Designing a small protein binder for CipC

The target was the CipC protein from Mucorineae, possibly a single domain of it: MGLFDKFSEQHGEVQNTAHEHKGHLSHELIAGAASFEAIKAYNKHCEENGKPVDHGTAKALLAGFAGMALDKLIETKGLDFIDKQKAKRHAEDEVKQYYEEEH

The starting design was a minibinder of 74 residues: SLEERIKELKELYEKAINGSYEQRIIFSNRAQDLFGGEDMSERMRKVFEKYSKIKPDNPEFIKSYYDDILKALQ

Modelled complex:
């Protein structure tokens, strides 16, 4: 199972978890959900604007989309209980790993 | 070191303030990486809470964010 498929499953689990059970969601699972959204946003950005000129810029941009996706998930899904900084670092590492495997 | 992190932030700021949306996203995310660790001050935590809800889609946002980070380091 590829990394994007893993993130897609994690995203689905976050989306399908009932509000009263969201306290059981780990920062790793939430990071995977954010990684899924980040990769989608990155791909859309590249379709509209072209790919970044080098891999370092591409990874930095993808990490930025991961941070934005995480912030949105925390706010919209009521996930203020998680350690945001751990989830953010995890999501950034995951999307950078995804980028490296695809290039 | 703190000095190296401030230098990196300044370099990213200069790219973002006159640059593209990509550079502003990169600045915003890297600022949290450089100064948003578990040992960050309460003042810095409030800075990141303020700006995490705002998309970095114009230069005035970036200047305000940068200035607030520098103030929180004092």
């Amino acid at each position: 199972m590829g990394l994007f498929d893993k993130f897609s499953e994690q995203h689905g689990e976050v989306q399908n978890t009932a509000h009263e059970h969201k306290g059981h969601l780990s920062h790793e699972l939430i990071a995977g959900a954010a990684s899924f959204e980040a990769i989608k946003a990155y791909n859309k950005h590249c379709e509209e604007n072209g790919k970044p000129v080098d891999h370092g810029t591409a990874k930095a941009l993808l990490a930025g989309f991961a941070g934005m996706a995480l912030d949105k998930l925390i706010e919209t899904k009521g996930l203020d209980f998680i350690d945001k900084q751990k989830a953010k670092r995890h999501a950034e590492d995951e999307v950078k790993q995804y980028y490296e495997e695809e290039h | 070191s703190l000095e190296e992190r401030i230098k990196e932030l300044k370099e990213l700021y200069e790219k973002a303030i006159n640059g593209s949306y990509e550079q502003r996203i990169i600045f915003s995310n890297r600022a949290q990486d450089l100064f948003g660790g578990e040992d960050m001050s309460e003042r810095m935590r409030k800075v990141f809470e303020k700006y995490s809800k705002i998309k970095p889609d114009n230069p005035e946002f970036i200047k305000s964010y940068y200035d607030d980070i520098l103030k929180a380091l004092q």

The site on CipC was mostly helical, with a hydrophobic patch formed by Ala60, Leu61, Gly64, Phe65 and Met68, flanked by His45 and by the charged Lys88 and Glu92. The binder lay against it mainly through its second helix. Structures and outcomes alike were computed, not measured, with each effect on binding assessed from the interface of a predicted complex.

1. The first design had methionine in place of the binder's Ile26, a swap predicted to be very harmful. Ile26, on the second helix, had rested against the target's Ala60 and Leu61, whereas the variant could not be placed reliably. That surface may suit a compact, branched side chain better than a long, flexible one. Isoleucine stayed.

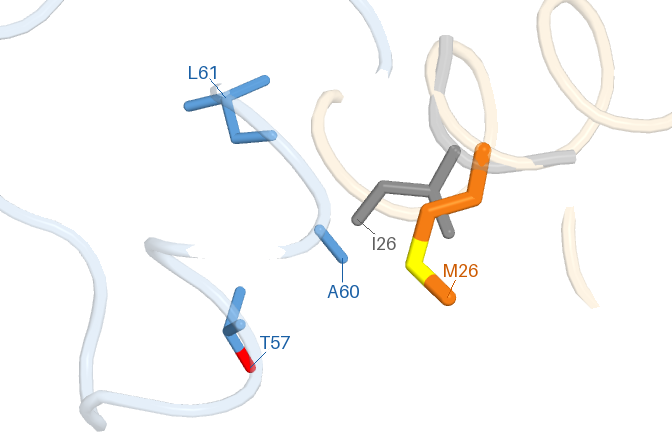
Methionine (new, orange) in place of Ile26 (old, gray), with target Thr57, Ala60 and Leu61 in blue. Here and below, any dashes link polar atoms that lie close in one sampled model; only those that persist from model to model count as bonds in the text.

2. Alanine in place of Asn29, with glutamate in place of Gly36, was expected to reduce affinity sharply. On the second helix, Asn29 had covered the target's Gly64 and hydrogen-bonded to its Lys88 and Glu92, while Gly36 grazed its Gln85. No convincing complex emerged, perhaps because alanine's side chain cannot form those bonds, and both swaps were dropped.

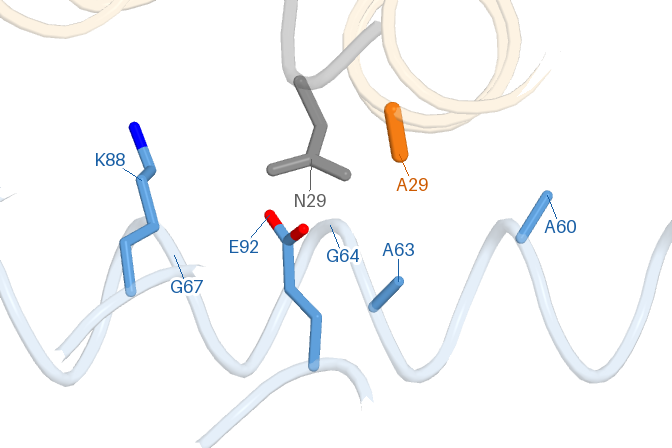
Alanine in place of Asn29, with target Ala60, Ala63, Gly64, Gly67, Lys88 and Glu92.

3. Next came serine in place of Asp67, which was predicted to be very helpful. Neither residue at this fourth-helix position made steady contact with CipC, although the binder's Glu22 now reached the target's Pro52. Removing the charge may have acted indirectly, through the binder's own structure. This became the best design so far.

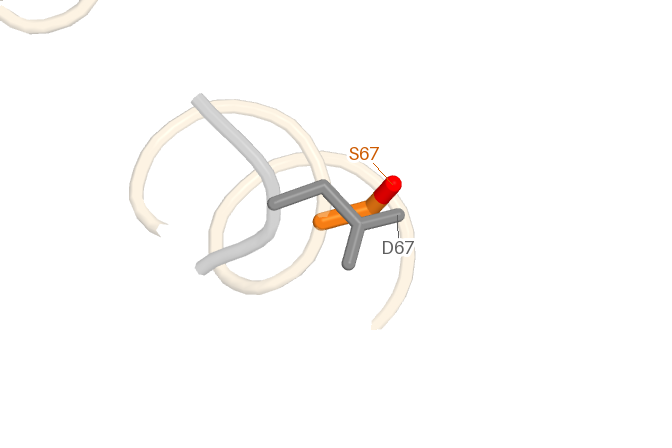
Serine in place of Asp67, with no target residue near enough to draw.

4. With leucine in place of Ile25 and aspartate in place of Glu38, affinity was expected to fall steeply. Ile25, on the second helix, had nestled against the target's Leu61, Gly64 and Met68, and Glu38, in a loop, had brushed its Gln85. The variant found no dependable placement and was set aside. Both swaps conserved chemical character, suggesting that shape or reach mattered.

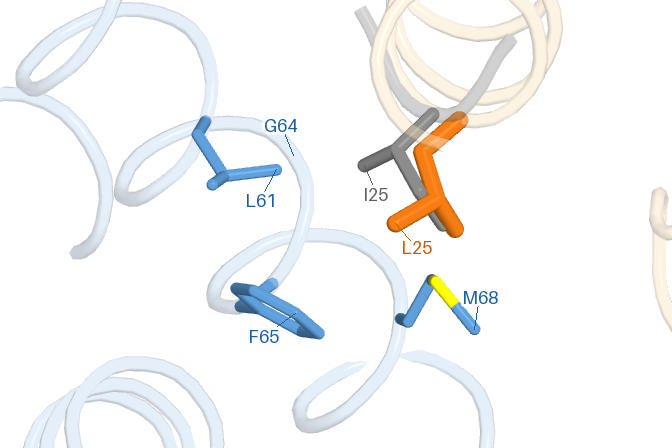
Leucine in place of Ile25, with target Leu61, Gly64, Phe65 and Met68.

5. Tyrosine in place of Gln32 and lysine in place of Ile54 were together predicted to be very harmful. On the second helix, tyrosine kept glutamine's contact with the target's Lys88 and added its Lys84, while loop position 54 stayed clear of CipC. The binder's Glu22, however, lost the target's Pro52, possibly reflecting a less favorable seating. Neither swap was kept.

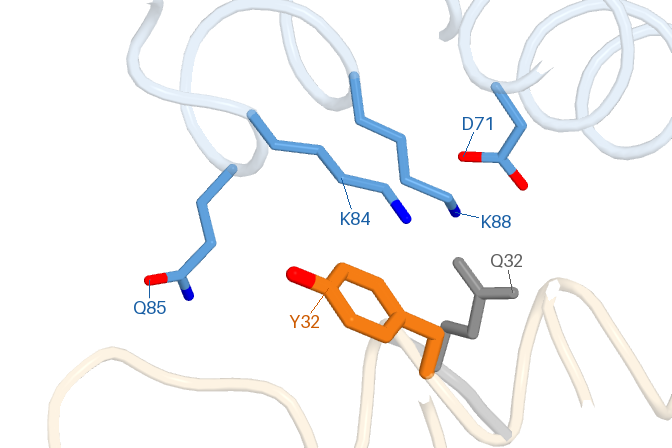
Tyrosine in place of Gln32, with target Asp71, Lys84, Gln85 and Lys88.

6. Proline in place of Glu22 was expected to reduce affinity greatly. Early in the second helix, this glutamate had hydrogen-bonded to the target's His45 and lain against its His45, Pro52 and Leu61. Proline lacks both that reach and a polar tip, which may explain why no reliable complex formed. Glutamate stayed.

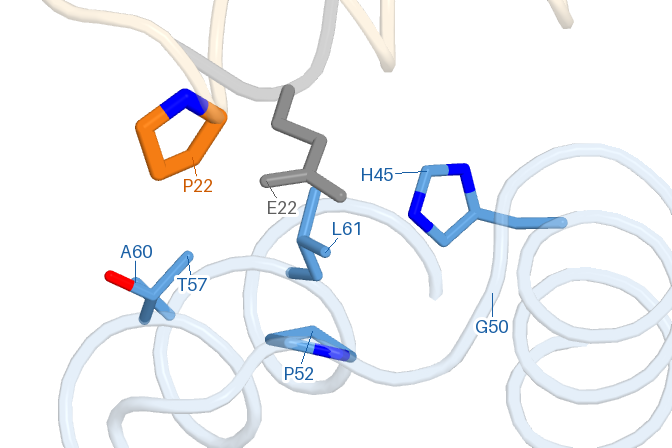
Proline in place of Glu22, with target His45, Gly50, Pro52, Thr57, Ala60 and Leu61.

7. Methionine in place of Glu22, alongside asparagine in place of Gly36, was predicted to do considerable harm. The binder's placement became uncertain, and the pair was dropped. Methionine offered length but no equivalent of glutamate's bond to the target's His45, though the added side chain near its Gln85 could also have been responsible.

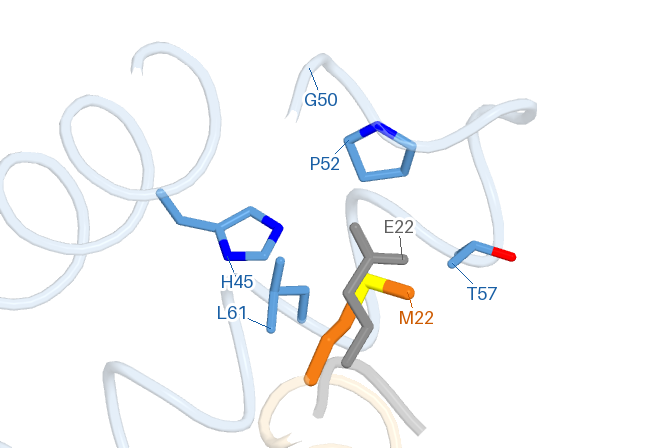
Methionine in place of Glu22, with target His45, Gly50, Pro52, Thr57 and Leu61.

8. A design with phenylalanine in place of Ile25 and valine in place of Asn29 was expected to have much lower affinity. It yielded no trustworthy complex and was discarded. The ring may have crowded the patch around the target's Gly64, and valine could not reproduce asparagine's side-chain bonds to the target's Lys88 and Glu92.

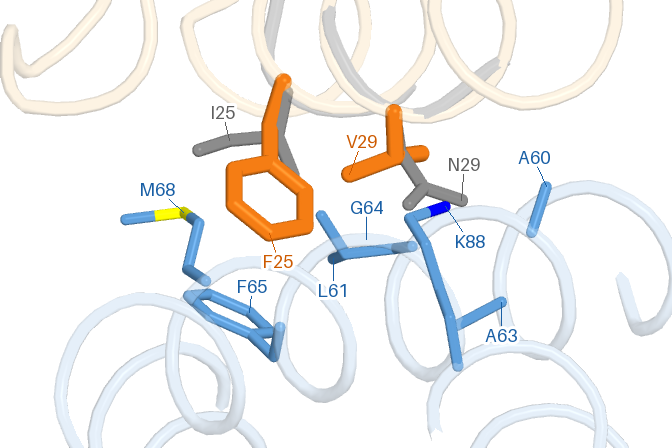
Phenylalanine in place of Ile25 and valine in place of Asn29, laid onto the earlier pose, with target Ala60, Leu61, Ala63, Gly64, Phe65, Met68 and Lys88.

9. Leucine in place of Phe48, with glutamate in place of Lys55, was predicted to be helpful. Position 48, on the third helix, had no steady target contact before or after, while loop position 55 gained only a glancing touch on the target's Met68. These contacts hardly explained the gain. Both swaps joined Ser67 in the best design so far.

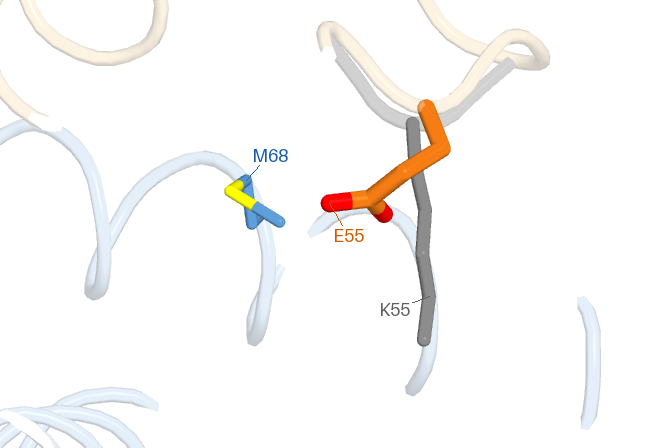
Glutamate in place of Lys55, with target Met68.

10. Glutamate in place of Asp33 and aspartate in place of Glu38 were expected to reduce affinity substantially. Position 33, on the second helix, lost its salt bridge to the target's Lys88 yet remained near the like charge of its Glu92. The binder's Asn29 also lost its hydrogen bonds to both, while position 38 still grazed the target's Gln85. The disrupted polar network seemed the likely cause, and the pair was dropped.

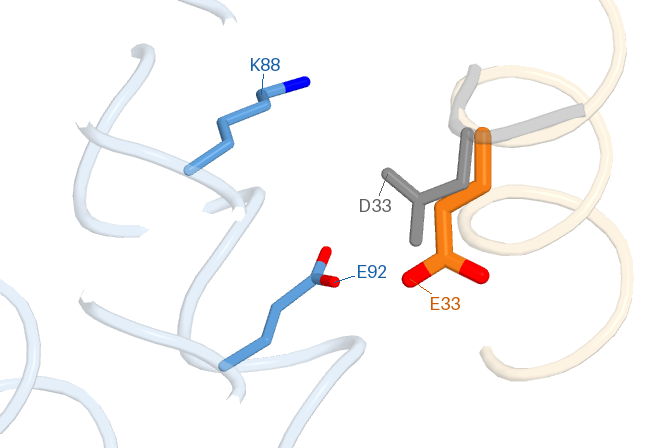
Glutamate in place of Asp33, with target Lys88 and Glu92.

11. Valine in place of Ile25, paired with leucine in place of Tyr65, was expected to enhance affinity. Valine kept the target's Leu61, Gly64 and Met68 and regained its Phe65, a contact of the starting design. The binder's position 65, on the fourth helix, stayed off the interface. The target's Lys88 lost a backbone hydrogen bond with Asn29 and packing with Gln32. The smaller valine may have fitted more snugly, though neither swap was tested alone. Both entered the best design so far.

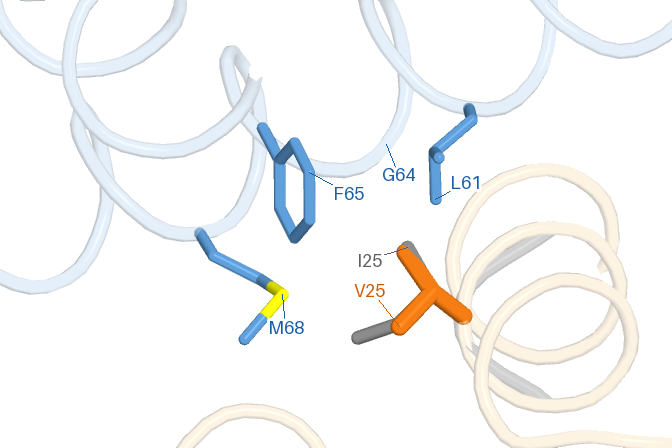
Valine in place of Ile25, with target Leu61, Gly64, Phe65 and Met68.

12. Valine in place of Lys53 was predicted to be very harmful. This third-helix lysine had just reached the target's Glu75. Valine lost that touch, although the binder's Ile54 now met the target's Met68. Lost charge attraction or a less stable helix may have outweighed the new contact, and lysine stayed.

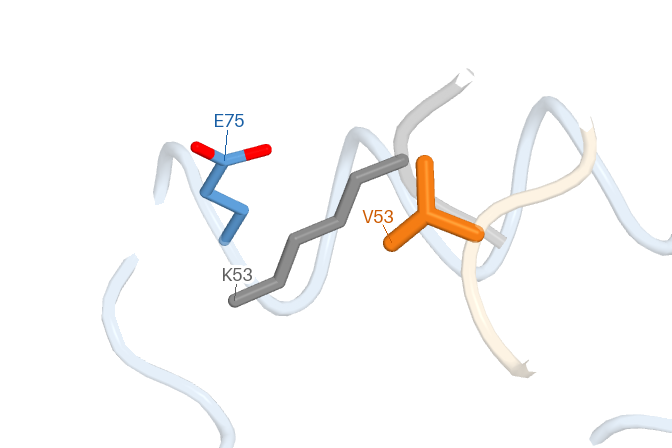
Valine in place of Lys53, with target Glu75.

13. For leucine in place of Val25 and isoleucine in place of Glu38, the prediction was a large loss of affinity. Position 25 lost the target's Leu61, and position 38 its Gln85. The binder's Asn29 gained a hydrogen bond to the backbone of the target's Ala63, but Glu22 left the target's Pro52. Leucine may have nudged the helix aside. Neither swap was retained.

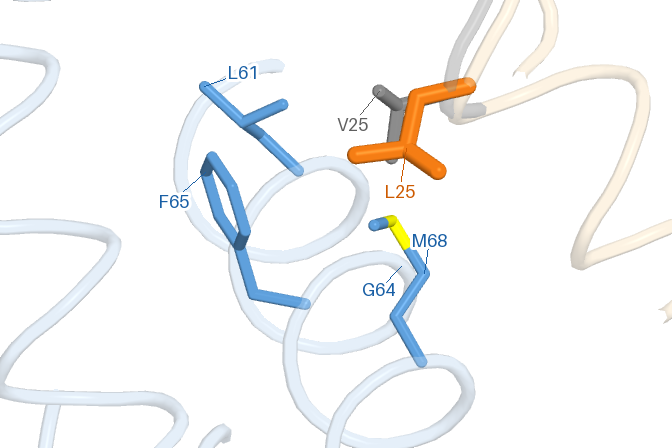
Leucine in place of Val25, with target Leu61, Gly64, Phe65 and Met68.

14. Valine in place of Glu22, with glutamine in place of Glu55, was predicted to be highly harmful. No clear binding arrangement emerged, and both were dropped. Losing the hydrogen bond to the target's His45 plausibly mattered more than altering the faint contact with its Met68.

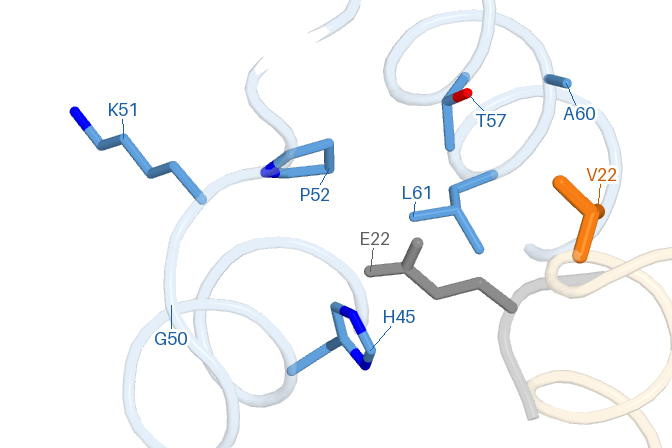
Valine in place of Glu22, with target His45, Gly50, Lys51, Pro52, Thr57, Ala60 and Leu61.

15. Lysine in place of Tyr21 and histidine in place of Gln32 were expected to reduce affinity markedly. Tyr21, on the second helix, had leaned on the target's Phe65, while Gln32 only skimmed its Asp71 and Lys88. The variant could not be positioned reliably, perhaps because a charge had replaced an aromatic ring beside the hydrophobic patch. It was set aside.

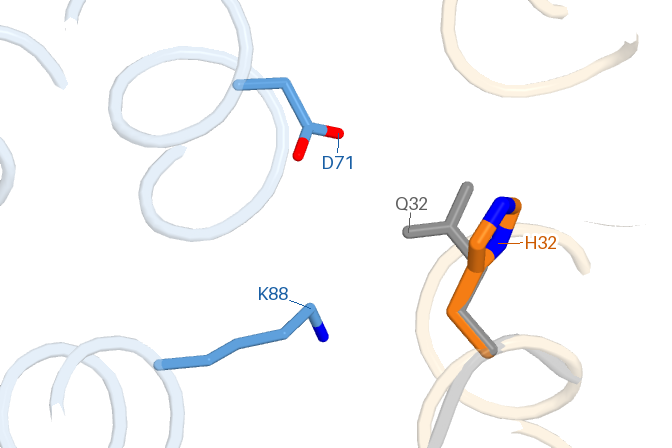
Histidine in place of Gln32, laid onto the earlier pose, with target Asp71 and Lys88.

16. Serine in place of Ile26, together with asparagine in place of Gly37, was predicted to be very harmful. The binder sat differently, with position 26 leaving the target's Ala60 and Leu61 and loop position 37 leaving its Gln85. Small, polar serine probably removed a hydrophobic anchor. The pair was discarded.

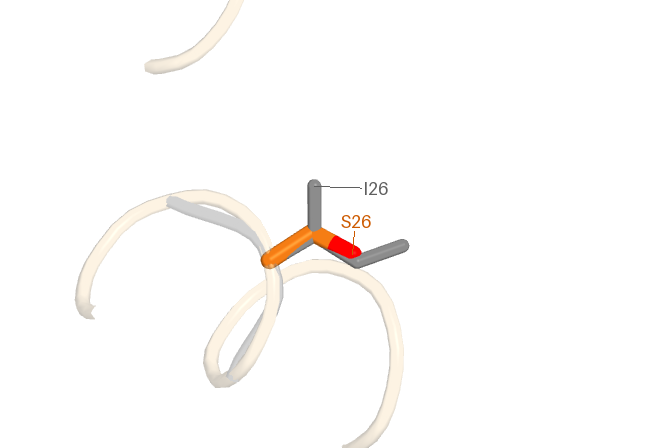
Serine in place of Ile26, with the old binder laid onto the new pose and no target residue near enough to draw.

17. With serine in place of Val25 and tyrosine in place of Lys53, affinity was expected to drop greatly. No dependable complex formed, and neither swap was kept. Serine probably matched the target's Leu61, Phe65 and Met68 poorly, but tyrosine also removed the positive charge near its Glu75.

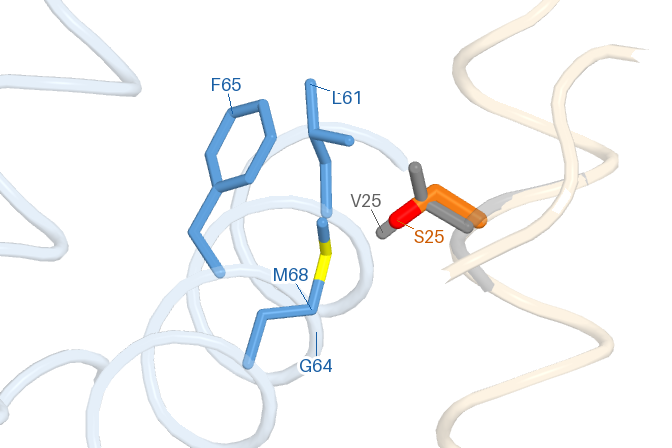
Serine in place of Val25, laid onto the earlier pose, with target Leu61, Gly64, Phe65 and Met68.

The best overall was design 11, which carried Val25, Leu48, Glu55, Leu65 and Ser67 and was predicted to bind far better than the start: SLEERIKELKELYEKAINGSYEQRVIFSNRAQDLFGGEDMSERMRKVLEKYSKIEPDNPEFIKSLYSDILKALQ

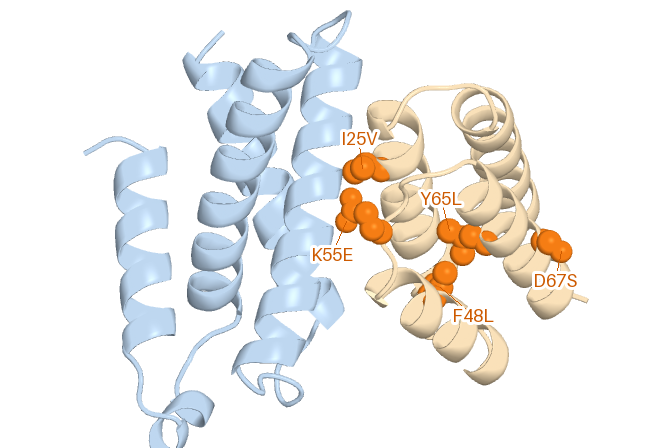
The final complex, with the target pale blue, the binder pale orange and side chains that differ from the start as orange spheres.

So what did CipC want from a binder? The predictions favored a helix presenting compact, branched hydrophobic residues, Val25 and Ile26, to the patch around the target's Leu61 and Gly64, with aromatic Tyr21 against its Phe65. Around that core, they favored polar side chains of suitable reach: Glu22 for the target's His45, Asn29 for its Lys88 and Glu92, and the short, acidic Asp33 for its Lys88. The binder's Gly36 added a backbone hydrogen bond to the target's Gln85, and beyond that helix, Lys53 and Ser67 were preferred.

The predictions argued against losing the polar groups at binder positions 22 and 29, lengthening Asp33, replacing Ile26 with methionine or serine, and putting leucine, phenylalanine or serine at position 25. Most of those warnings came from paired swaps, so the blame for any one residue remained an inference.